# Designing a minibinder for a protein-tyrosine-phosphatase

The target is a protein-tyrosine-phosphatase from Pseudomonadota.

Target sequence: MTSVRILFVCTGNICRSPTAEGVARAVFAAAGAGGQVWFDSAGTHAFHVGEAPDPRSQQHALRRGYDLSGLRARQVVPADFADFDWILAADRHNLAMLSAHAVAGSKARPGCMLDWAGRPGEDVPDPYYQGEAGFETVLDDCEDMAAGLLAAWRRGELRQGAT

Starting binder: MSAEEAARAIEEKMKEIRELDEAYKAAGASKDVITEVVYSAADEQAEILKGNEDAIREFKRQFEAFLRANQ

None of these binders has been made or tested, so all structures and binding effects are computed predictions.

## Round 1: N70->R

What's the likely effect of N70->R in helix 3 of the starting binder?

Prediction: Likely no real change. Asparagine and arginine both only graze target Y129, so the added charge seems to find no use. The starting design remains the baseline.

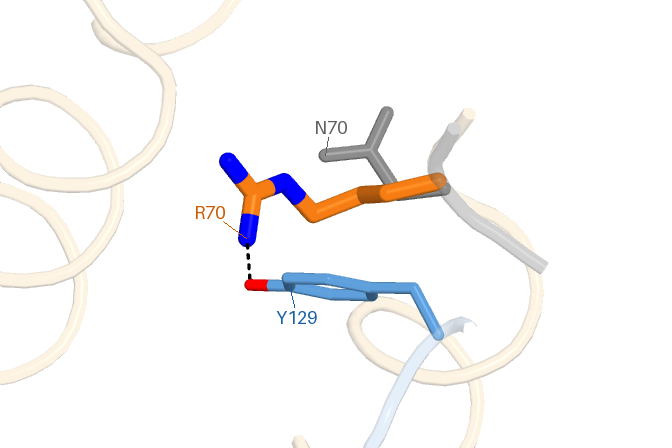
N70->R beside target Y129, with the old side chain gray, the new one orange and the target blue. Dashes in these pictures mark polar contacts in a single prediction; a bond that most other predictions lack is treated as absent in the text.

## Round 2: E64->K

Is it true that E64->K, in helix 3, would leave binding unaffected?

Prediction: No, binding is expected to rise. E64 rests against target H48, close to the like charge of target E51. K64 instead meets target F47 and forms a salt bridge with E51, although binder K60 loses its own bridge in this model. Turning repulsion into attraction probably explains the gain. K64 enters the baseline.

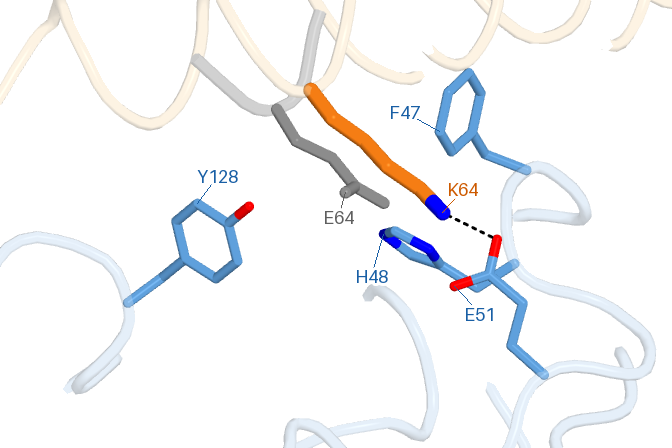
E64->K with target F47, H48, E51 and Y128.

## Round 3: F63->M and Q71->K

Would F63->M in helix 3, with Q71->K at the C-terminus, make the binder better?

Prediction: Probably not; it looks worse. Methionine keeps the contact with target F47 but offers no aromatic ring, while K71 gives up glutamine's faint touch on target Y128 and Y129. Either replacement could be responsible, and neither is kept.

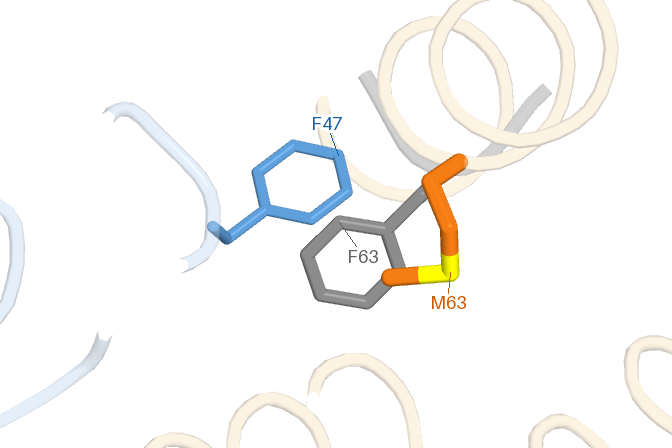
F63->M beside target F47.

## Round 4: E36->L

Is E36->L, in helix 2, likely to be harmful to binding?

Prediction: Yes, likely very harmful. E36 lies against target H93 and M97 and hydrogen-bonds to H93. Leucine's side chain cannot make that bond, a plausible cause, but the variant has no reliable placement to inspect. E36 stays.

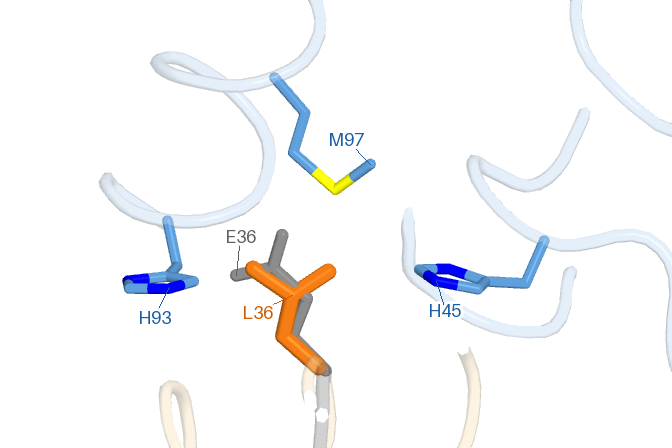
E36->L overlaid on the baseline's pose, with target H45, H93 and M97.

## Round 5: D32->P

If we introduce D32->P in helix 2, should we expect the binder to improve?

Prediction: Yes, improvement is expected. D32 touches target H93 but holds its negative charge near target D91 and D123. Proline sits against D91 and H93 without that charge, which probably relieves repulsion, and it is often tolerated near the start of a helix. The gain comes despite binder R68 now approaching the positive target R56. P32 is carried forward.

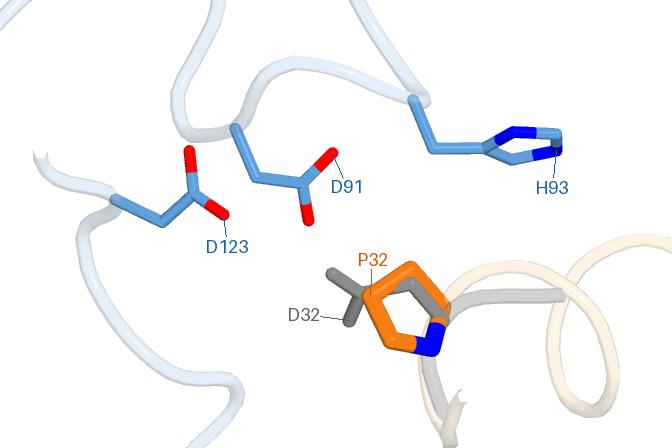
D32->P with target D91, H93 and D123.

## Round 6: E36->D

In the computational model, does E36->D tighten or loosen the complex?

Prediction: It tightens the modelled complex. In this baseline, E36 simply leans on target H93 and M97. Aspartate keeps both contacts, adds one with target H45, and hydrogen-bonds to both histidines, including a backbone bond with H45. The shorter side chain apparently positions the same charge better. D36 joins the baseline.

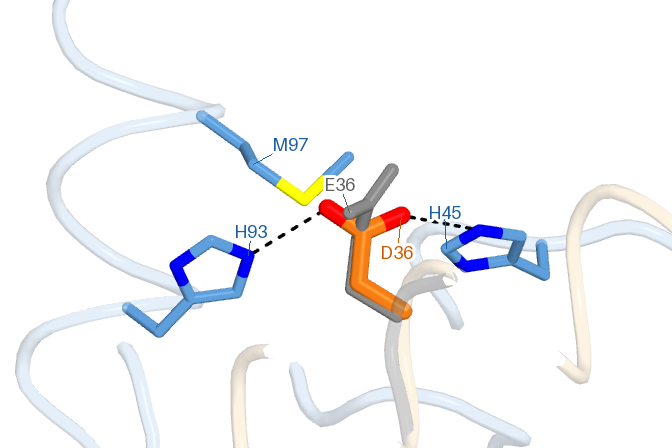
E36->D among target H45, H93 and M97.

## Round 7: P32->A

What's the likely effect of P32->A?

Prediction: Likely no real change. Alanine still touches target H93, and losing the contact with target D91, along with the packing of binder D36 against target H45, has little apparent cost. This suggests that round 5 owes more to removing the acid than to adding a ring. The baseline keeps P32.

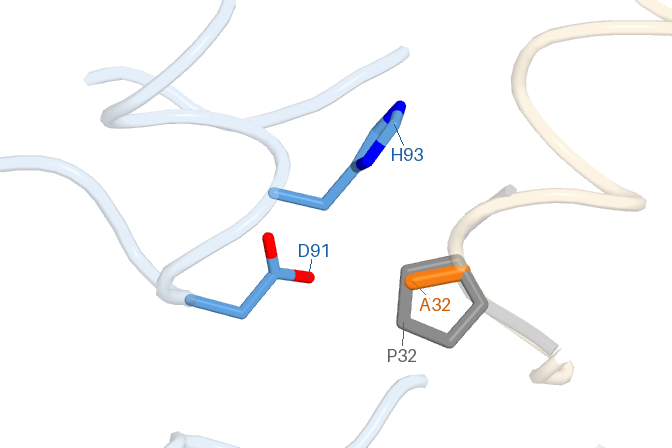
P32->A with target D91 and H93.

## Round 8: A9->K and A46->L

Is it true that the binder replacements A9->K and A46->L would leave binding unaffected?

Prediction: No, predicted binding rises. Position 9, in helix 1, makes no lasting target contact with either side chain. In helix 2, binder A46 also makes none, but the longer leucine reaches target F47. This added hydrophobic contact is the likelier explanation, though neither replacement is tried alone. Both pass into the baseline, despite the loss of a hydrogen bond from binder Q71 to the backbone of target Y128.

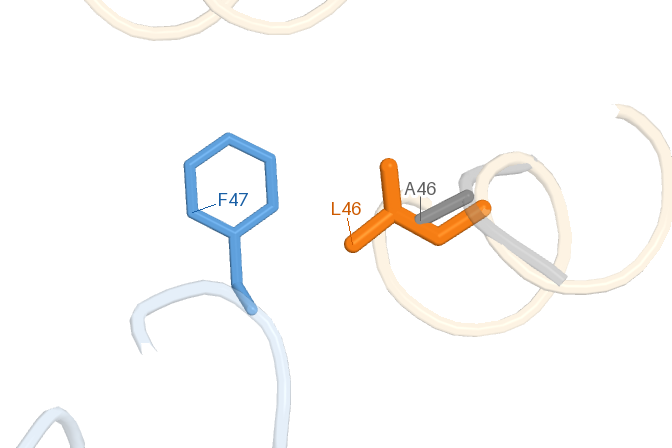
Binder A46->L beside target F47.

## Round 9: T35->V and D36->S

Would T35->V and D36->S, neighbours in helix 2, make the binder better?

Prediction: Probably not; it looks far worse. T35 touches target T11 and hydrogen-bonds to target Y129, while D36 bonds to target H45 and H93. Valine lacks threonine's hydroxyl, and serine lacks aspartate's charge and reach. The variant cannot be placed with confidence, and the two effects cannot be separated. Both are dropped.

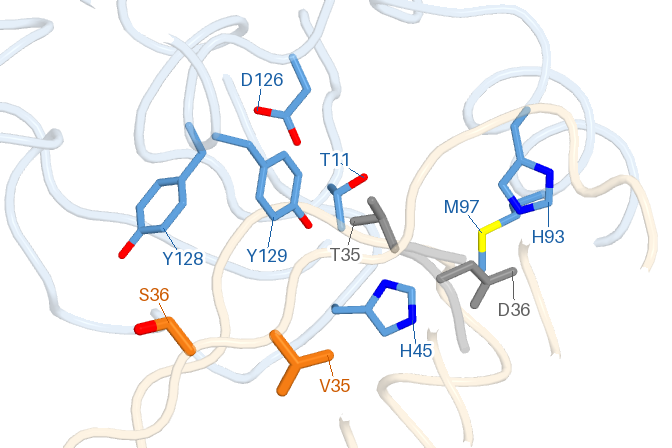
T35->V and D36->S overlaid on the baseline's pose, with target T11, H45, H93, M97, D126, Y128 and Y129.

## Round 10: P32->A and D43->Q

Is combining P32->A with D43->Q, both in helix 2, likely to harm binding?

Prediction: Yes, likely severely. D43 nestles against target H45 and A46 and hydrogen-bonds to the backbone of target A46 and F47. Glutamine holds only A46, and binder K64 also loses touch with F47. A32 meets target H93 as proline does and is neutral in round 7, so D43->Q is the probable cause. The baseline stands.

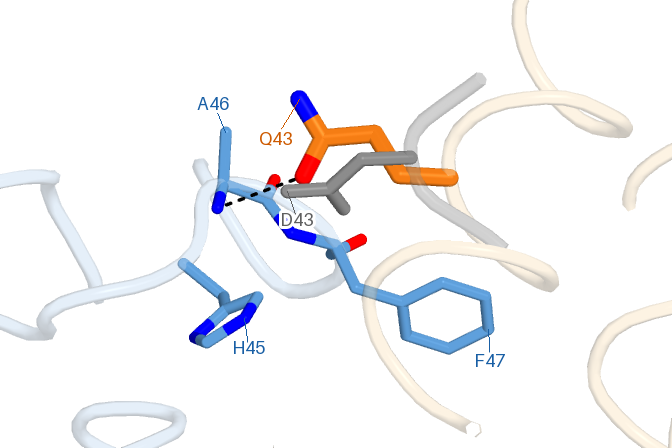
D43->Q with target H45, A46 and F47.

## Round 11: P32->A

If we introduce P32->A alone into the current baseline, should we expect improvement?

Prediction: No, expect no meaningful change. Both side chains rest against target H93. This strengthens the case that glutamine causes the decline in round 10. P32 is retained.

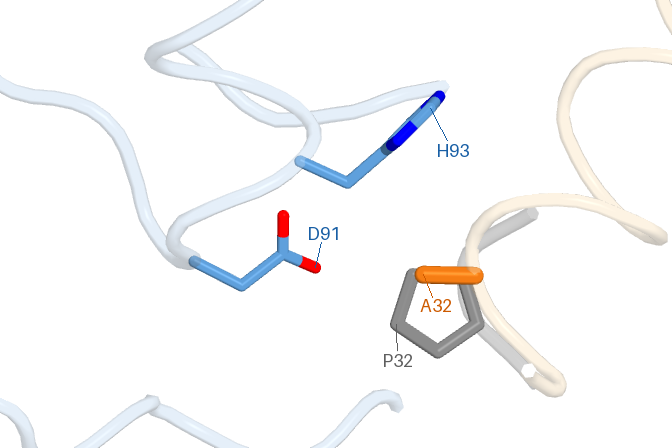
P32->A near target D91 and H93.

## Round 12: Y39->L

In the computational model, does Y39->L in helix 2 tighten or loosen the complex?

Prediction: It greatly loosens the modelled complex. Y39 spans target T11, H45, F47 and H48, and hydrogen-bonds to H48. Leucine reaches only H45 and F47, and binder F59 loses its contact with F47 too. Tyrosine's broad ring and polar tip seem to suit this partly polar surface. Y39 stays.

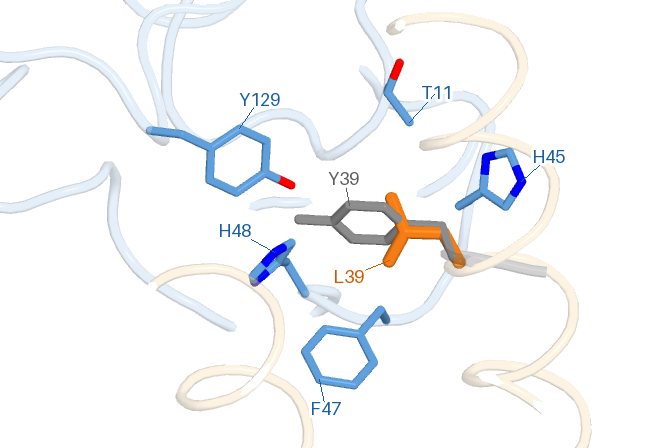
Y39->L among target T11, H45, F47, H48 and Y129.

## Round 13: D43->S and R68->S

What's the likely effect of D43->S together with R68->S in helix 3?

Prediction: Likely a large loss in binding. S43 only brushes target H45, A46 and F47, forfeiting aspartate's bonds to the backbone, and binder K64 parts from F47. S68 removes a positive charge near target R56 and just skims target Y128. The lost bonds are the more plausible cause, though the pairing leaves this unproven. Neither is kept.

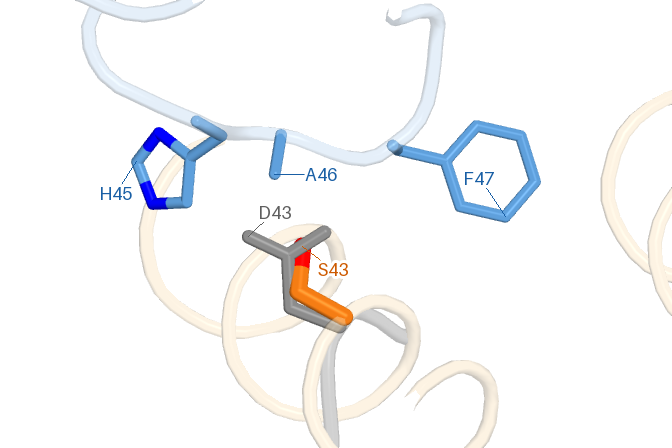
D43->S with target H45, A46 and F47.

## Round 14: D43->E

Is it true that D43->E would leave binding unaffected?

Prediction: No, computed binding drops sharply. Glutamate keeps the charge and the bonds to the backbone of target A46 and F47, while its packing shifts from A46 to F47. Elsewhere, target H45 loses its backbone hydrogen bond with binder D36 and its bond with binder S40, and binder F59 leaves F47. The extra methylene appears to push neighbouring contacts out of place. D43 remains.

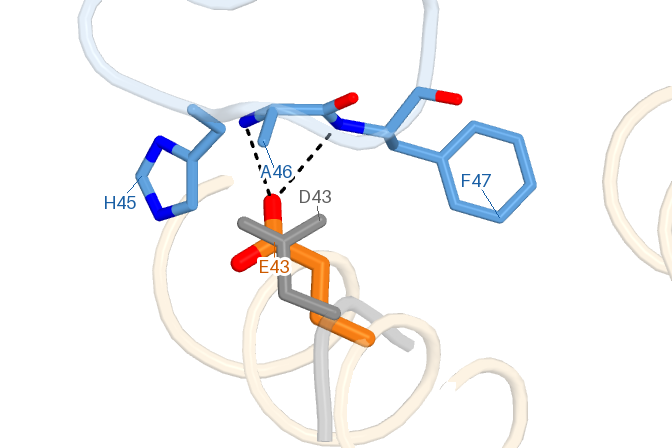
D43->E beside target H45, A46 and F47.

## Round 15: D43->M

Would D43->M make the binder better?

Prediction: Probably not; it looks much worse. Methionine touches target A46 and F47 without bonding to their backbone, which may leave polar groups unpartnered. Binder D36 also loses part of its hold on target H45 and H93. A restored bond from binder Q71 to the backbone of target Y128 does not compensate, and the baseline is unchanged.

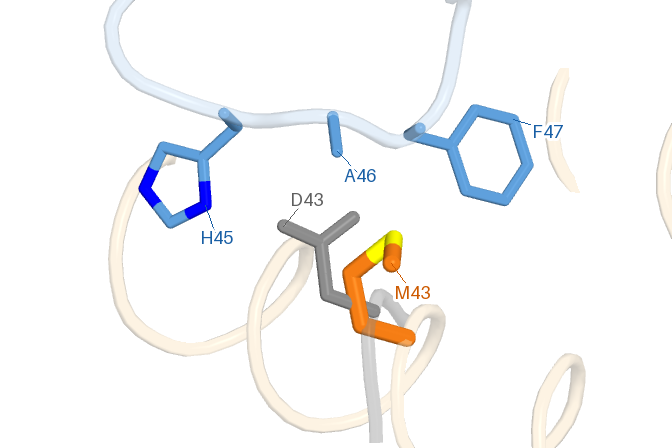
D43->M near target H45, A46 and F47.

## Round 16: P32->K

Is P32->K likely to be harmful to binding?

Prediction: Yes, likely very harmful. Lysine keeps proline's contact with target H93, touches target D91 and forms a salt bridge with target D123, while binder D36 loses its packing against target H45. These contacts do not explain so large a decline, although lysine's bulk may disturb the fit. P32 stays.

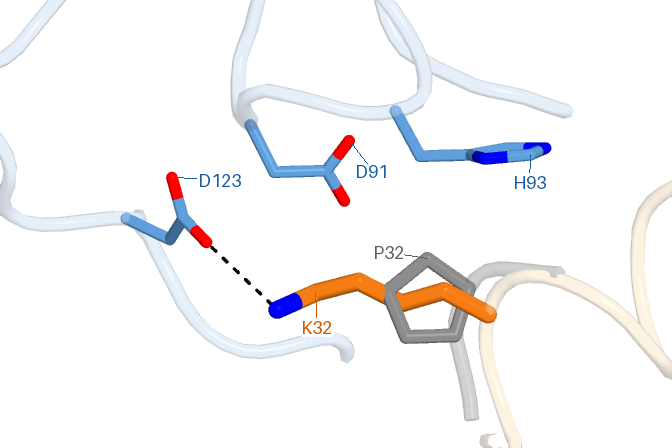
P32->K with target D91, H93 and D123.

## Round 17: A42->I

If we introduce A42->I in helix 2, should we expect the binder to improve?

Prediction: No, expect a steep decline. A42 sits directly against target F47, where a larger, branched side chain may not fit. The variant has no dependable pose, so crowding remains an inference. A42 is kept.

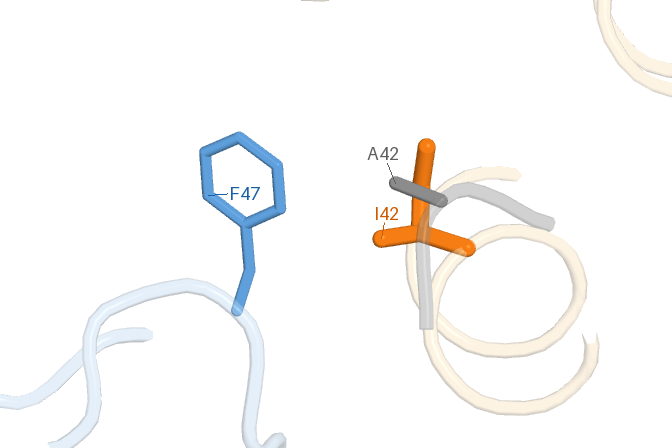
A42->I beside target F47.

## What the target wants from a binder

The best design is the baseline from round 8, carrying A9->K, D32->P, E36->D, A46->L and E64->K. It is predicted to bind far better than the start, with a confidently modelled interface.

Final binder: MSAEEAARKIEEKMKEIRELDEAYKAAGASKPVITDVVYSAADEQLEILKGNEDAIREFKRQFKAFLRANQ

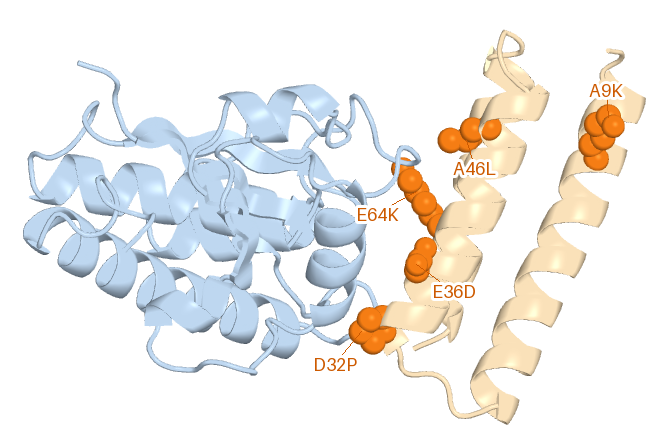
The final complex, with the target pale blue, the binder pale orange and side chains that differ from the start as orange spheres.

The predictions favor surrounding target F47 with binder Y39, A42, L46, F59 and F63. Within that group, they prefer tyrosine to leucine at 39 and alanine to isoleucine at 42. Support for L46 and F63 comes only from paired replacements, and F59 is never varied.

They also favor short acids at binder positions 36 and 43, with D36 bonding to target H45 and H93, and D43 to the backbone of target A46 and F47. Even glutamate is worse at both, and far worse at 43. Binder T35 and S40 add hydrogen bonds to target Y129 and H45, respectively.

Near the target's acids, the models prefer lysine at binder position 64, facing target E51, and a small, uncharged proline or alanine at binder position 32. They argue against an acid at either position, lysine at 32 despite its salt bridge, and hydrophobic substitutes for the hydrogen-bonding side chains at 36, 39 and 43.